# Designing a minibinder against a bacterial S23 ribosomal protein

Target, S23 ribosomal protein: MESYKELMVWQKAIELVVKVYQITKTFPQQERYALTSQIQRAVTSIPANIAEGWGRGSTKEYIHHLKISRGSLMELETHLIVAQRLQYILNLESLKLIQQEIEVIGKMLNKLIISLEKRI

Starting binder: DEEKALFLVAFLELLLFLRSDAIERRDAAADGDDDDDDDDDGGAAVDAADAKIRQYERRIRRARRRLRRVERRMAQ

Structure prediction before any mutation:
Amino acid sequence: MESYKELMVWQKAIELVVKVYQITKTFPQQERYALTSQIQRAVTSIPANIAEGWGRGSTKEYIHHLKISRGSLMELETHLIVAQRLQYILNLESLKLIQQEIEVIGKMLNKLIISLEKRI
Amino acid sequence: DEEKALFLVAFLELLLFLRSDAIERRDAAADGDDDDDDDDDGGAAVDAADAKIRQYERRIRRARRRLRRVERRMAQ
Repeated sequence: MESYKELMVWQKAIELVVKVYQITKTFPQQERYALTSQIQRAVTSIPANIAEGWGRGSTKEYIHHLKISRGSLMELETHLIVAQRLQYILNLESLKLIQQEIEVIGKMLNKLIISLEKRI
Repeated sequence: DEEKALFLVAFLELLLFLRSDAIERRDAAADGDDDDDDDDDGGAAVDAADAKIRQYERRIRRARRRLRRVERRMAQ
């Protein structure tokens, strides 16, 4: 169980959660149970599913949960684009860095999924 | 170099999972064997699993070294 914490993709996903929570602090209070909540749910799902897939112990279950993480990563990206167009994001430099990390994590998930699929 | 680093990270993460799976299979084989006096296959299975675990650990160490070299080049 603790060895999933050695995964760089999990470590980067945890860092992404922290950055996304910080950027949502400036969102309007009326989004608290709407866009803000959806963003925070999507981003926390990413490392949670990596860990859950690892914990299930089978290669097929691992691939399944990694794909769920990838889906949540794309959902997060979409919500951040919406937040940007609504002008909720004040620090655009932070958004740029978050978007770069989303791309890195996505590439890591894709390559890991492909590698595991070759083993089944 | 950036693509090579991503490949090595994915490869390393695959190896970590395979090592974890091999440990689970070794532990399952060890638990089942304690109940069978007439069958020596359980001891051989544990030994084979241990060998595979050591192989994955060696490959993990090699992959980490390669990744460090790539990362140093990227920092220059």

All structures and binding effects described here are computed, and none has been measured.

1. Does E3P/E13P make the starting design a better or a worse binder? Prediction: a far worse one, with no reliable bound pose. In the binder's first helix, Glu3 forms a salt bridge with target Lys111, while Glu13 rests against target Leu7 and Val9 and hydrogen-bonds to the backbone of Met8 and Val9. Proline can make neither polar interaction and tends to disrupt helices, so either mutation could be responsible.

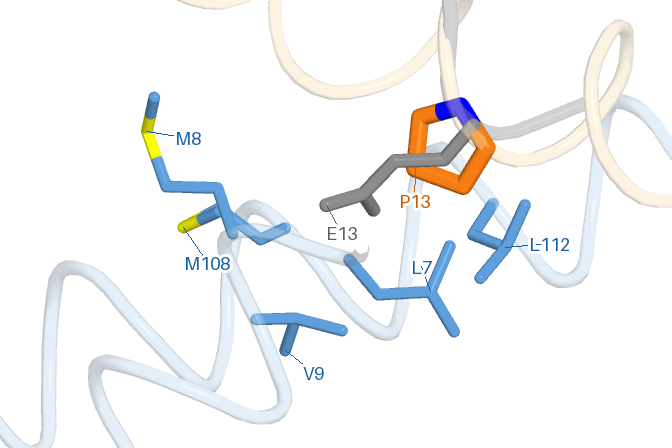
E13P near target Leu7, Met8 and Val9, laid onto the earlier pose, with the old side chain gray, the new one orange and target residues blue. Here and below, any dashes link polar atoms that lie close in one sampled model; the text follows the consensus of the predictions, so the two can differ.

2. Before E13L goes on the order sheet, does it hurt binding? Prediction: yes, binding suffers badly, and no dependable pose emerges. Leucine suits a helix, but its side chain cannot hydrogen-bond to the backbone of target Met8 and Val9. This single mutation suggests that Glu13's polar tip helps anchor the binder.

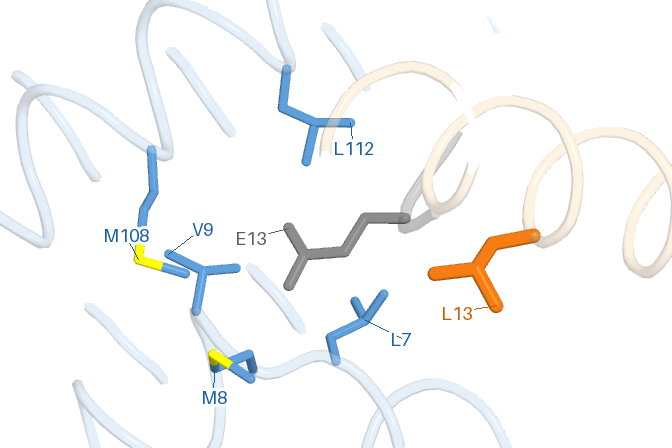
E13L laid onto the earlier pose, near target Leu7, Met8 and Val9.

3. Can R64N be regarded as beneficial for engaging the target? Prediction: no, it is detrimental. Arg64, in the binder's second helix, only grazes target Glu6. Asn64 makes no lasting contact, and new packing between binder Val9 and target Met108 does not compensate. A long, positive side chain probably helps near this acidic residue.

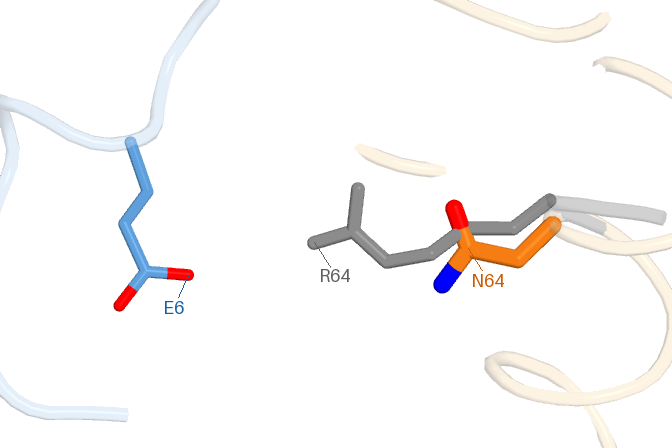
R64N beside target Glu6.

4. Is the binder better or worse with L6K/D21Y? Prediction: far worse, and its placement becomes uncertain. Binder Leu6 lies against target Lys107 and Lys111, whereas Asp21, further along the first helix, just brushes target Gly57. A new lysine could be repelled by the target's lysines, but the bulky tyrosine may also contribute.

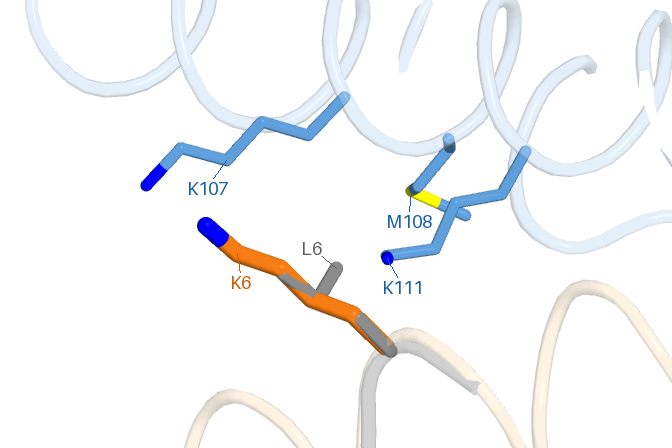
L6K laid onto the earlier pose, near target Lys107, Met108 and Lys111.

5. Does E13Y/L14I hurt binding? Prediction: yes, severely, leaving no trustworthy pose. Tyrosine is probably too large to reproduce Glu13's hydrogen bonds to the target backbone. Isoleucine also reshapes position 14, where leucine sits against target Leu116 and Arg119, so the two effects cannot be separated.

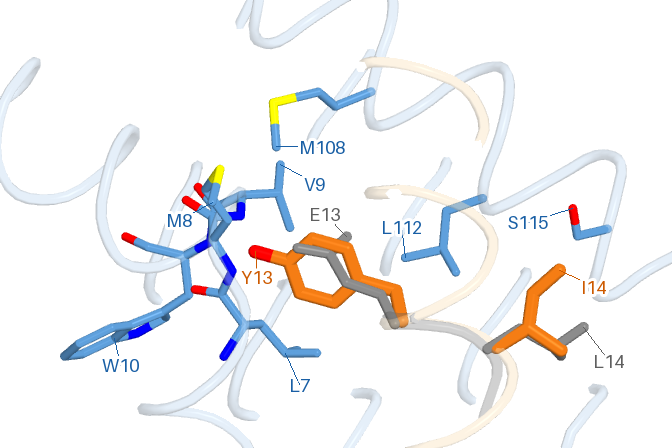
E13Y/L14I laid onto the earlier pose, with target residues including Leu7, Met8, Val9, Leu112 and Ser115.

6. Is S20H beneficial for engaging the target? Prediction: yes, strongly. Ser20, in the binder's first helix, simply rests against target Trp54. His20 packs against and hydrogen-bonds to both Glu2 and Trp54 of the target, including the Trp54 backbone. Binder Leu6 also gains contact with target Met108, and binder Leu16 with target Glu6 and Leu7. Histidine probably suits this site because its ring offers both a flat surface and polar nitrogens. This candidate becomes the best design so far.

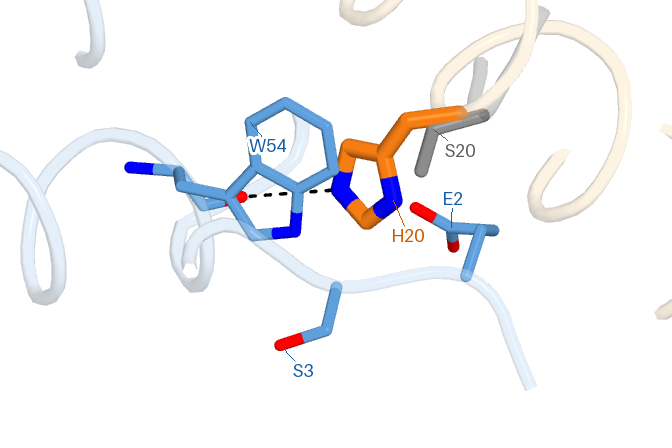
S20H with target Glu2, Ser3 and Trp54.

7. Does adding F17W/E24R give a better or a worse binder? Prediction: a better one. Binder Phe17 nestles among target Trp54, Thr59, Tyr62 and Leu116. Trp17 keeps these neighbors, reaches Ser58 and hydrogen-bonds to Thr59, as its larger, nitrogen-bearing ring allows. Further along the helix, Glu24 has no stable contact, but Arg24 lies against target Gly57 and hydrogen-bonds to its backbone. Either mutation may supply the gain. Both join S20H in the best design so far, the basis for the candidates that follow.

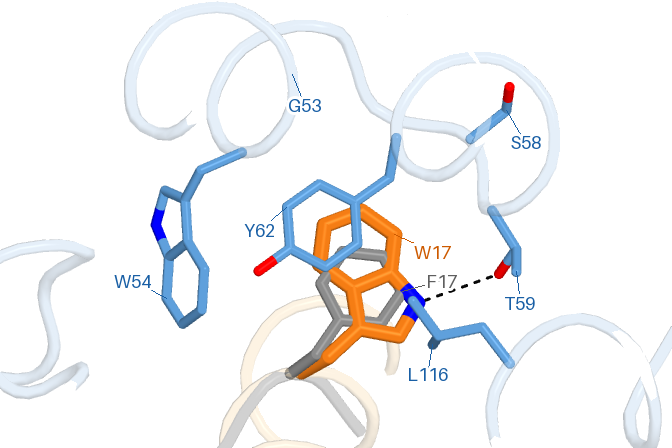
F17W among target Trp54, Ser58, Thr59, Tyr62 and Leu116.

8. Before ordering I23K, should we expect binding to suffer? Prediction: no, it is essentially neutral. Binder Ile23 touches target Glu2, and Lys23 adds a salt bridge to that contact. Binder Arg19 also gains a salt bridge with target Glu6, but His20 loses a hydrogen bond to target Trp54. These changes may cancel, and the mutation is not kept.

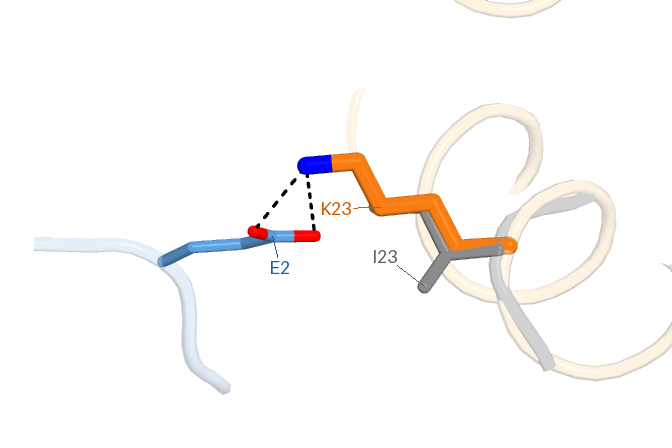
I23K beside target Glu2.

9. Does L67M benefit engagement of the target? Prediction: no, it is inconsequential. Leu67, in the binder's second helix, skims target Met8, and the more flexible methionine holds no steady contact. There seems to be little to lose here, and leucine stays.

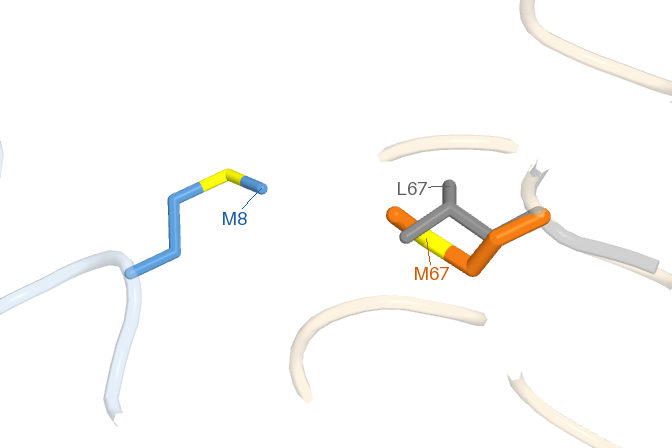
L67M near target Met8.

10. Does E2Y/L14V make a better or a worse binder? Prediction: neither; it stays comparable. Binder Glu2 has no regular partner, and Tyr2 only brushes target Val104 and Lys107. Leu14 now lies against target Ser115 and Arg119, while the shorter Val14 meets Ser115 and Leu116. Binder Arg24 loses its hydrogen bond to target Gly57. Position 14 appears to tolerate a smaller hydrophobic residue, but neither mutation is kept.

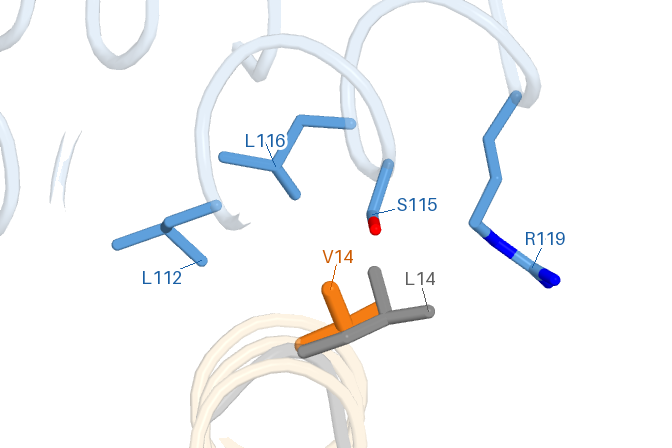
L14V among target Leu112, Ser115, Leu116 and Arg119.

11. Would L67F hurt binding? Prediction: no, it makes essentially no difference. Phenylalanine turns the binder's glancing contact with target Met8 into proper packing. Since neither losing nor increasing this contact matters much, position 67 is probably peripheral. Leucine is retained.

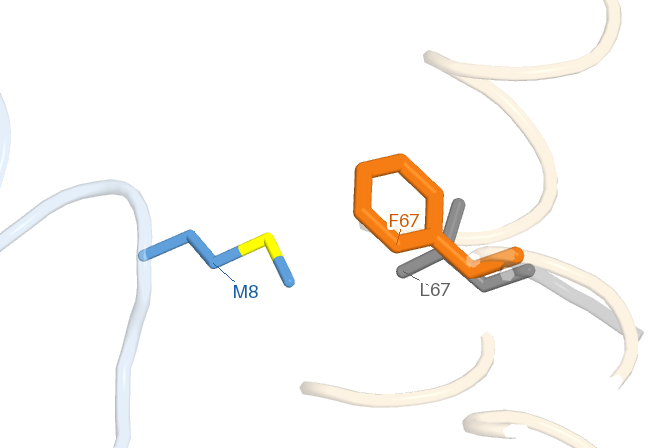
L67F beside target Met8.

12. Can A10D/E13Q be regarded as beneficial? Prediction: no, it has little effect. Like Ala10, binder Asp10 rests against target Lys111, and it adds hydrogen bonds to Ser115 and the Leu112 backbone. Gln13 preserves Glu13's packing and its hydrogen bonds to the backbone of target Met8 and Val9, while binder Leu12 gains contact with Met8. Position 13 therefore seems to need the right length and a polar tip more than a negative charge. The pair is not carried forward.

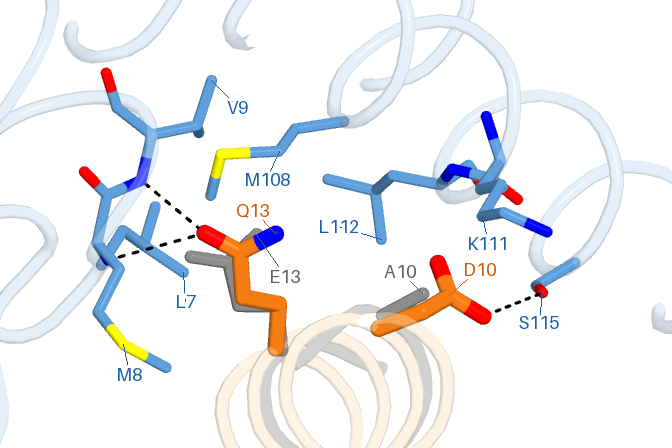
A10D/E13Q with target Leu7, Met8, Val9, Lys111, Leu112 and Ser115.

13. Is the binder better or worse with R19P/R64F? Prediction: far worse, with no convincing pose. In the best design so far, Arg19 lies against target Glu2 and Arg64 forms a salt bridge with target Glu6. The mutations remove positive charges beside these acidic residues, and proline may distort the first helix. Their separate shares are unknown.

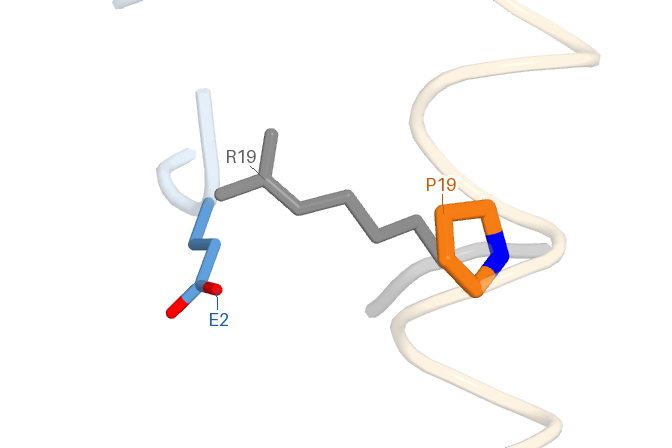
R19P near target Glu2.

14. Before A10D alone is ordered, does it hurt binding? Prediction: no, it is about neutral. Binder Asp10 again keeps the contact with target Lys111 and adds hydrogen bonds to Ser115 and the Leu112 backbone. The cost of drawing a charged group out of water may offset those bonds. Alanine stays.

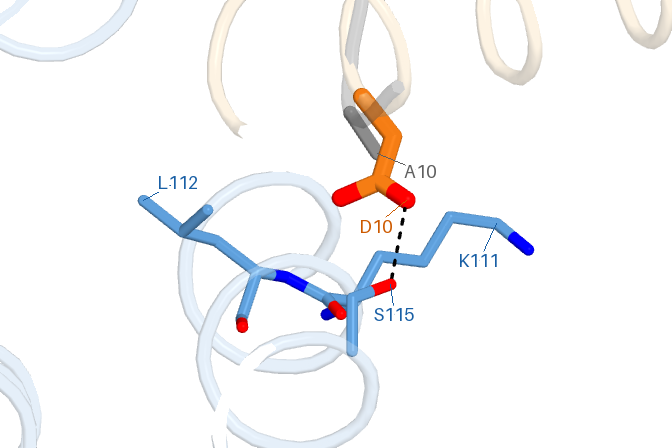
A10D with target Lys111, Leu112 and Ser115.

15. Is D35A beneficial for engaging the target? Prediction: no, it is inconsequential. Position 35 lies in a binder loop, where neither aspartate nor alanine stays in touch with the target. Binder Glu13 picks up contact with target Leu112, without evident benefit. The mutation is not kept.

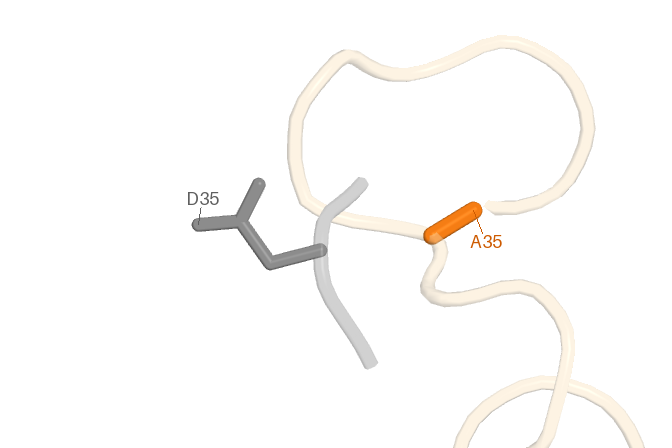
D35A with the old binder laid onto the new pose and no target residue close enough to draw.

16. Does L6R/R19Q give a better or a worse binder? Prediction: a far worse one, which cannot be placed reliably on the target. Arginine brings positive charge to where binder Leu6 meets target Lys107 and Lys111, and glutamine removes Arg19's charge beside target Glu2. The first change echoes L6K, but neither of those position 6 mutations is tested alone, so repulsion remains an inference. Both mutations are set aside.

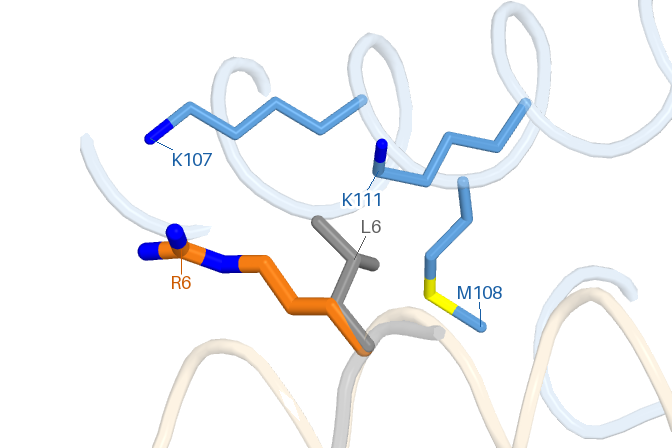
L6R laid onto the earlier pose, near target Lys107, Met108 and Lys111.

The best design overall is candidate 7, carrying F17W/S20H/E24R. It is predicted to bind far better than the starting design, with a confidently modelled interface.

Final binder: DEEKALFLVAFLELLLWLRHDAIRRRDAAADGDDDDDDDDDGGAAVDAADAKIRQYERRIRRARRRLRRVERRMAQ

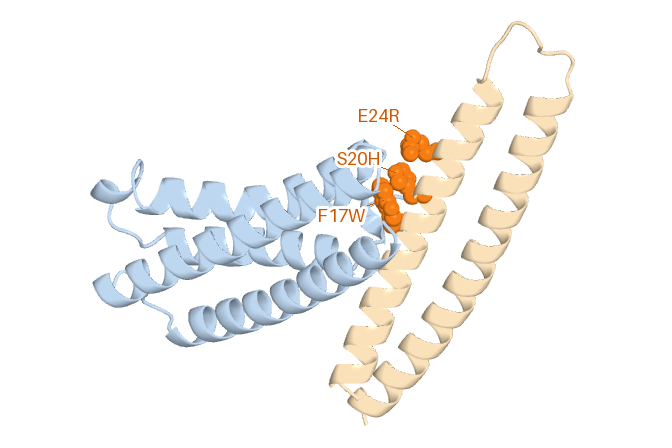
The final complex, with the target pale blue, the binder pale orange and the side chains that differ from the start shown as orange spheres.

What does this target want from a binder? The predictions favor an interface carried mainly by the binder's first helix. Position 13 calls for glutamate or glutamine to hydrogen-bond with the backbone of target Met8 and Val9. Histidine at 20, joining target Glu2 and Trp54, gives the clearest single gain. Tryptophan at 17, among target Trp54, Thr59 and Tyr62, and arginine at 24, beside target Gly57, are favored as a pair.

Around these, the predictions support keeping leucine at 6 against the target's lysines, a hydrophobic residue at 14, arginine at 64 facing target Glu6 and, less certainly, arginine at 19 near target Glu2. They argue against leucine at 13. Judging from combined mutations, they also discourage tyrosine at 13, positive charge at 6 and proline in the first helix. Extra contacts at 10, 23 and 67 bring no predicted advantage.